The target is a type II toxin-antitoxin system PemK/MazF family toxin from Acetobacteraceae.

Target sequence: MRRGDIVLIADRGGGDYAGKPRPAVIVQSELFPETNSITLCLLTTHMSGAPLLRVAVEPGERSGLRNTSHIQIEKLTTIRRDRVAATIGRISTEESLALNRSLAVFLGFG

Starting nanobody, numbered sequentially along the chain: QVQLVESGGGLVQAEGSLRLSCLVSGDISSTAALGWYRQAPGKQREFVARIIRSGDTDYADSVRGRFTISKDNSKKTLYLQMGSLQPEDTAVYYCRLGDSRSYWGQGTQVTVSS

In silico complex, binder last:
């Protein structure tokens, strides 16, 4: 797993039965493979909120996504590595650049 | 190195059934998704079905309820059971292993006659 991979996260809700896995983009650097967790941003097909909090990702063979999706910058989430059920694709170079800009703004890097 | 070999395509009558197989060989990631795509004449290649390590599946809306993806890990084989076939299902069907490197089979032709 490396930054830019599009993954499916297994749903393990306590009262929930096996739900549909959720898509996400790995944002953690591959320089830290030793961590028990991995940091990612969730993907959604719903358009909402401020444009700076959403980065569009095209569907298709590269991404493995069926519908245009958006990286939710504010849904920066750290989960156990064993919750990653599949790698289905990657974001493009252009999408990665947009992700970098949006994360920098959101996290207050100057 | 990964190889994917599809088989089971052919000519079938409308409302018929067909089972596609994909033999997977080589070193593959345990989290790599396995799936089927298809390309009809004059159209772009489109997603059909996917199965992940947990056994969870996903289907294109056009095939949901008619097609079933499954795998047999002991035989290293991915299956697509296609039922209630219609002429619109005519396409070359491709097996795909998706990870950081996408691997594709050569494709198998499915032709559904009316």

All structures and effects on binding described here were predicted by computer rather than measured.

## Mutant 1: I52Y

In the starting nanobody, the first parent, I52 of CDR2 packed against target strand residues L8 and A86. Changing it to tyrosine was predicted to diminish binding greatly. The mutant could not be placed reliably on the target, perhaps because a long, rigid ring did not fit where the compact isoleucine had sat.

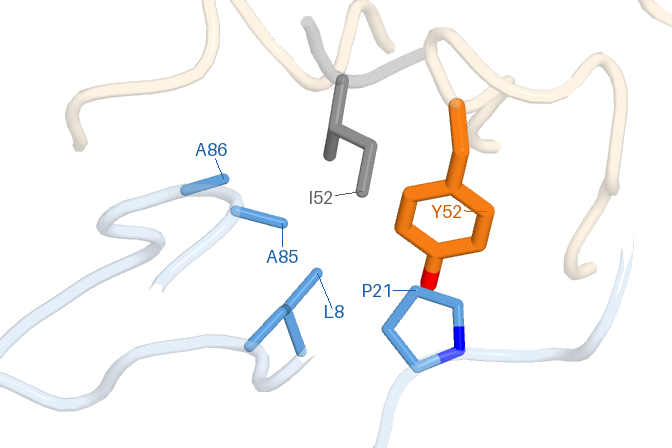
I52Y near target L8, P21, A85 and A86, with the old side chain in gray, the new one in orange and target residues in blue. Throughout, dashed lines are the polar contacts of just the one model drawn; some don't hold up in repeat predictions, and the text doesn't count them.

## Mutant 2: D58Q

D58 in CDR2 lay against target loop residue R66 and formed a salt bridge with it. A large loss of binding was predicted for D58Q, and no dependable pose emerged. Glutamine is longer and neutral, so the lost charge pairing was a likely cause.

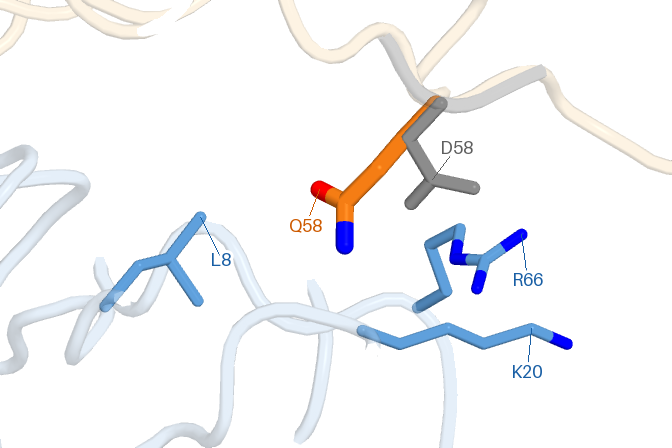
D58Q with target L8, K20 and R66.

## Mutant 3: S100R

S100 in CDR3 was hydrogen-bonded to target strand residue D5. Arginine here was predicted to diminish binding, and left the pose uncertain. Although arginine can pair with aspartate, it may have been too long to replace the short serine.

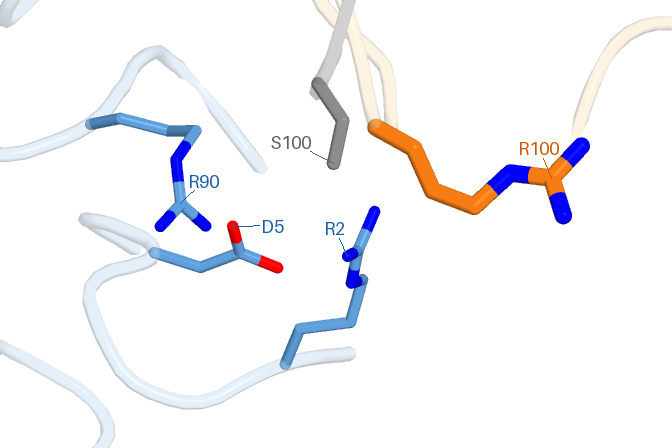
S100R with target R2, D5 and R90.

## Mutant 4: I52W

Tryptophan replaced the nanobody's I52, which rested on target L8 and A86. This change was predicted to diminish binding severely, with no convincing arrangement of the complex. Together with I52Y, it suggested that the site had little room for aromatic rings.

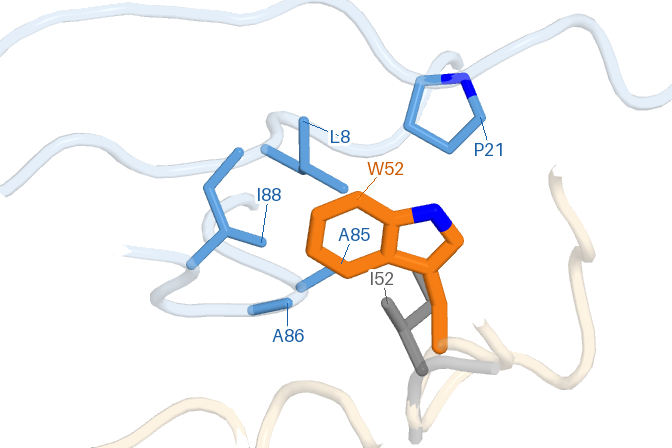
I52W laid onto the parent's pose, with target L8, P21, A85, A86 and I88.

## Mutant 5: D99G

D99 in CDR3 only grazed target T87. Changing it to glycine was predicted to boost binding greatly, and the mutant became the parent. G99 lightly touched T87, I88 and G89 of the target strand. These faint contacts hardly explained the gain, but removing a charged side chain may have let the loop approach without the cost of stripping water from a carboxylate.

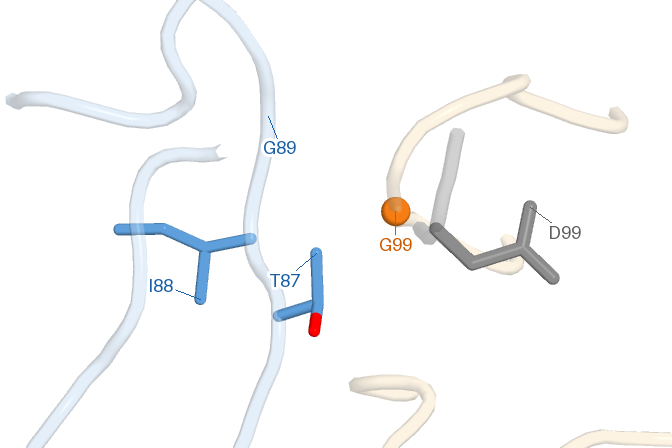
D99G with target T87, I88 and G89.

## Mutant 6: A33I

A33 in CDR1 made faint contact with target A86, T87 and I88. The A33I mutant was predicted to bind less well than the parent. I33 packed against target I88, but the nanobody lost the packing of R50 on I88 and of I52 on L8, as well as a hydrogen bond from R53 to the backbone of target V84. The extra bulk probably displaced its neighbors.

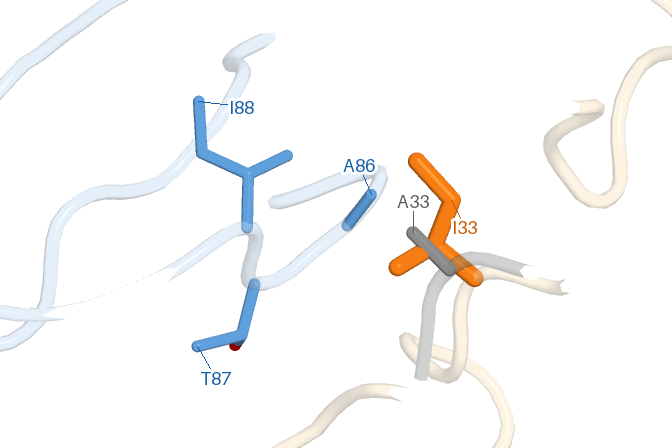
A33I with target A86, T87 and I88.

## Mutant 7: D56Y

D56 in CDR2 rested against target loop residue P21. Tyrosine in its place was predicted to boost binding, and the change was carried forward. Y56 packed against both K20 and P21 of the target, while the nanobody's D58 stopped packing against target R66. An aromatic face probably suited the proline ring and the hydrocarbon stem of lysine better than a carboxylate did.

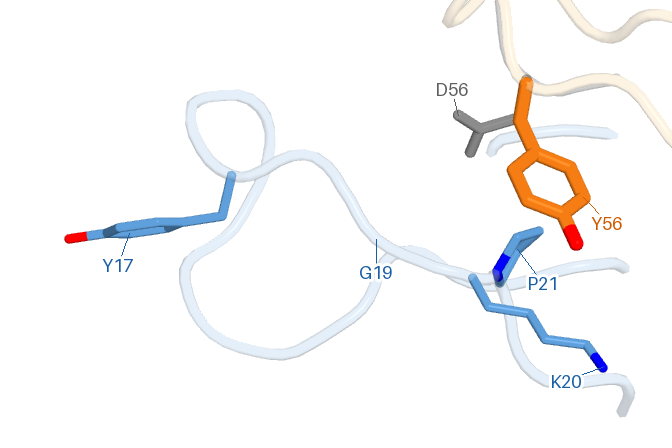
D56Y with target Y17, G19, K20 and P21.

## Mutant 8: G98D

G98 in CDR3 brushed target T87. G98D was predicted to diminish binding sharply. The aspartate only skimmed target T87 and I88. The nanobody gained packing of A32 on target A86 and a hydrogen bond from R96 to the I88 backbone, but T31 lost its packing on A86 and its backbone bond with T87, and I52 left L8. An unpaired charge beside the nonpolar I88 may have shifted the interface.

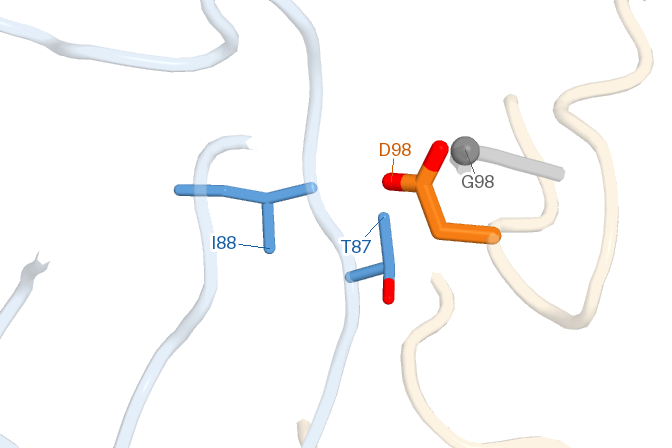
G98D with target T87 and I88.

## Mutant 9: Y59F/G98F

Y59 in CDR2 formed a hydrogen bond through its backbone to target R66, while G98 in CDR3 lay just within reach of target T87. Together, the two phenylalanines were predicted to boost binding, and this mutant became the parent. F59 kept the backbone bond, F98 packed against target I88, and the nanobody's R53 gained a hydrogen bond to the backbone of target D82. Nonpolar packing at position 98 was a plausible reason, although neither change was tested alone.

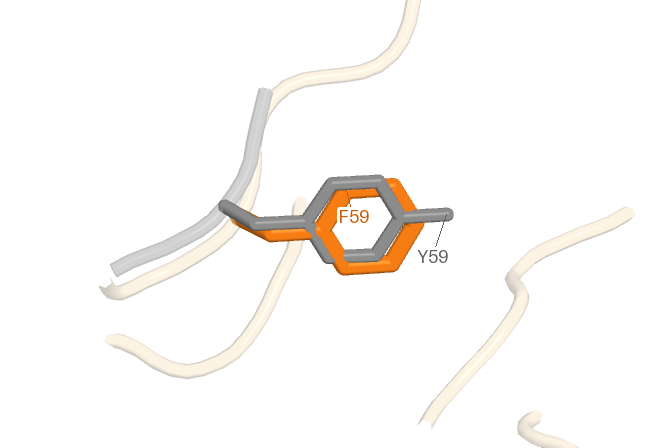
Y59F, with no target residue close enough to be drawn.

## Mutant 10: R53V

R53 in CDR2 donated hydrogen bonds to the backbone of target D82 and V84. Valine was predicted to leave binding about the same, and the parent was retained. V53 merely grazed target A85, and the nanobody's I52 lost its packing on L8. The arginine's bonds apparently added little, perhaps because water could satisfy the same groups.

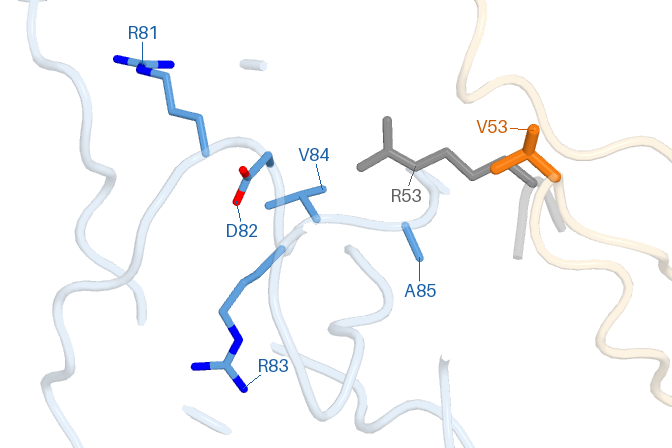
R53V with target R81, D82, R83, V84 and A85.

## Mutant 11: D58N

The nanobody's D58, still salt-bridged to target R66, was changed to asparagine. Predicted binding fell steeply, and the mutant had no reliable pose. Asparagine nearly matches aspartate in size and shape, so this result, alongside D58Q, pointed to the negative charge as the important feature.

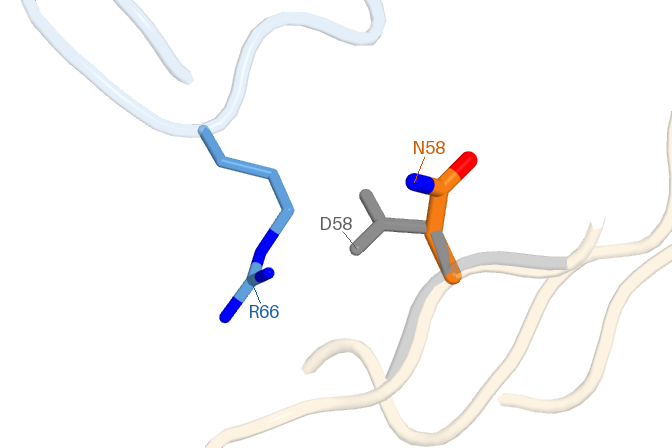
D58N laid onto the parent's pose, with target R66.

## Mutant 12: R50N

R50 in CDR2 hydrogen-bonded to the backbone of target G64 and packed against target I88. Shortening it to asparagine was predicted to diminish binding greatly, and the complex could not be modelled with confidence. Asparagine probably lacked the reach to serve both the loop and the strand.

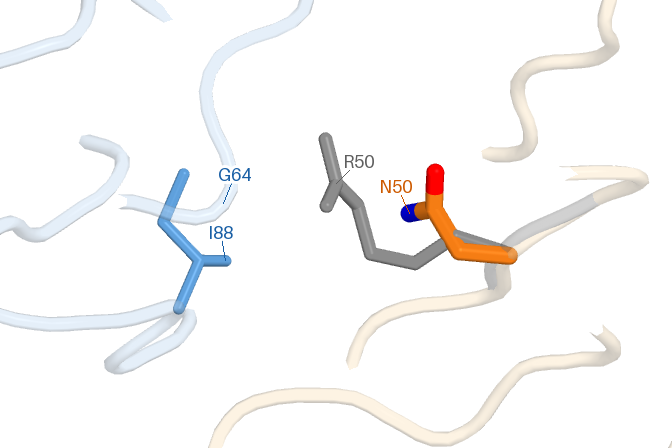
R50N laid onto the parent's pose, with target G64 and I88.

## Mutant 13: S100L

Leucine replaced the nanobody's S100, the hydrogen-bond partner of target D5. The prediction was for much weaker binding, without a trustworthy pose. Leucine cannot hydrogen-bond through its side chain, and, like arginine, it may have been too large for this polar site.

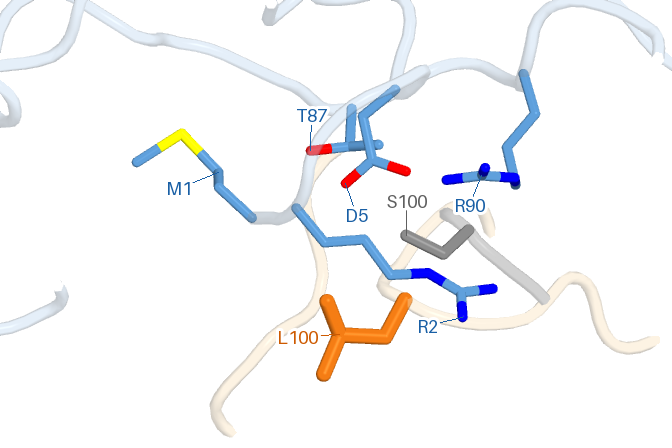
S100L laid onto the parent's pose, with target M1, R2, D5, T87 and R90.

## Mutant 14: F59T/G99P

In the parent, F59 bonded through its backbone to target R66, and G99 shared a backbone hydrogen bond with target T87. The double change was predicted to have little effect on binding and was not kept. T59 preserved its bond, while P99 traded the T87 bond for packing against target T87, I88 and G89. The nanobody's D58 regained packing on R66, but I52 lost L8 and P21, and R53 lost its bond to D82. Gains and losses may have balanced.

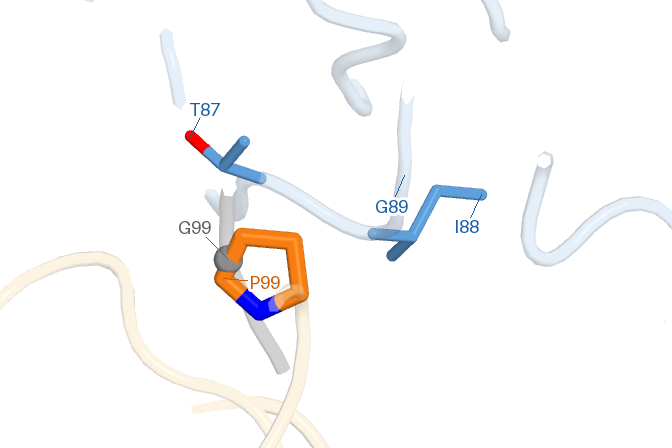
G99P with target T87, I88 and G89.

## Mutant 15: T31N

T31 in CDR1 by now made only glancing contact with target A85. Predicted binding was essentially unchanged by T31N, so the parent stood. N31 brushed target V84 through T87, and the nanobody's D58 packed against target R66. Neither side chain at position 31 seemed to engage the target firmly enough to matter.

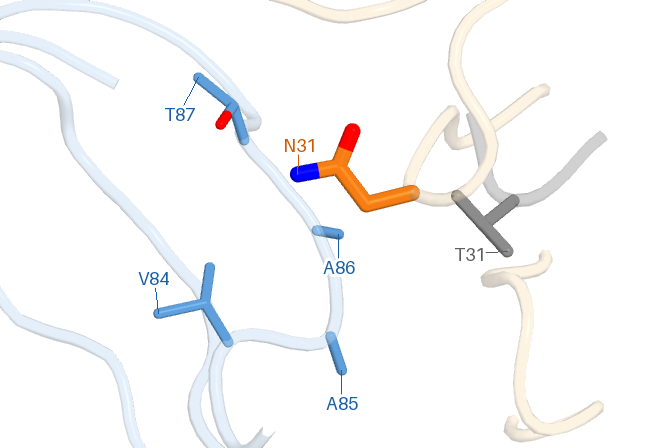
T31N with target V84, A85, A86 and T87.

## Mutant 16: R53V/R96Q

The nanobody's R53 hydrogen-bonded to the backbone of target D82 and V84, and R96 in CDR3 to the backbone of target E61. Replacing both was predicted to diminish binding. Neither new residue held a lasting contact, and the nanobody's I52 slipped off target P21. Because R53V alone had been neutral, R96Q was the likelier cause, possibly because glutamine was too short to reach E61.

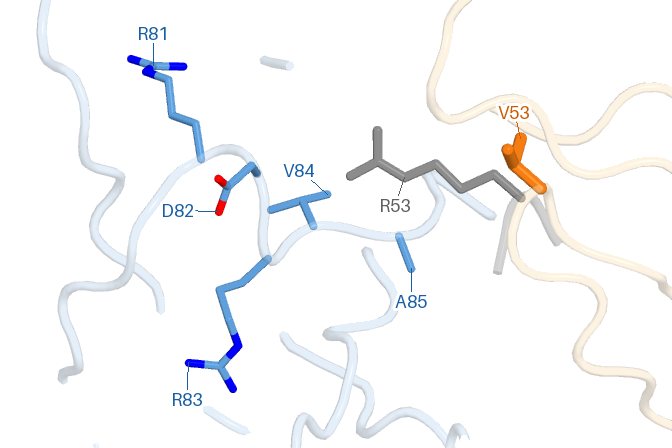
R53V with target R81, D82, R83, V84 and A85.

## Mutant 17: Y56D

Y56 of the nanobody, packed against target K20 and P21, was returned to aspartate. The reversion was predicted to diminish binding. D56 kept only the P21 contact, and the nanobody's I52 lost its packing on target L8. This mirrored mutant 7 and supported the value of a ring here, even beside a positively charged lysine.

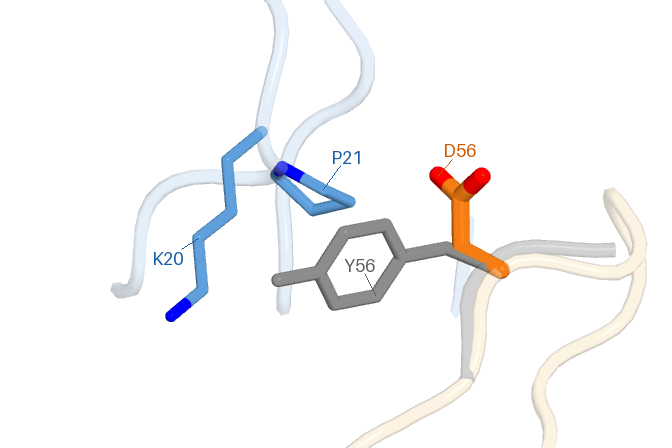
Y56D with target K20 and P21.

## The resulting design

The best design was mutant 9, which carried D56Y/Y59F/G98F/D99G. It had a confidently modelled interface and was predicted to bind far better than the starting nanobody.

Final sequence: QVQLVESGGGLVQAEGSLRLSCLVSGDISSTAALGWYRQAPGKQREFVARIIRSGYTDFADSVRGRFTISKDNSKKTLYLQMGSLQPEDTAVYYCRLFGSRSYWGQGTQVTVSS

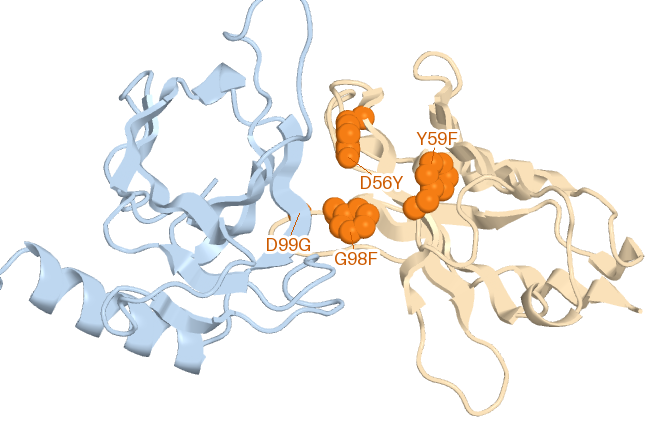
The whole final complex, with the target in pale blue, the nanobody in pale orange and side chains that differ from the start as orange spheres.

At the core of the interface, the predictions favored four original nanobody residues: a negatively charged D58 opposite target R66, a long R50 spanning G64 and I88, a compact, nonpolar I52 on L8, P21 and A86, and a small, polar S100 beside D5. R96 also appeared worth keeping near target E61. The framework's R45 and W104 contacted E61 and its F47 contacted R66, but these were never varied.

Around this core, the predictions favored an aromatic ring at nanobody position 56 against target K20 and P21, and glycine at 99 along the T87 to G89 strand. Phenylalanine at 98 against I88 looked suitable, although it was tested only alongside Y59F. Positions 31, 53 and 59 tolerated the changes tried, as did 99 with proline in a double mutant. The predictions argued against neutralizing D58, shortening R50, adding bulk at 33, 52 or 100, and placing aspartate at 56, 98 or 99.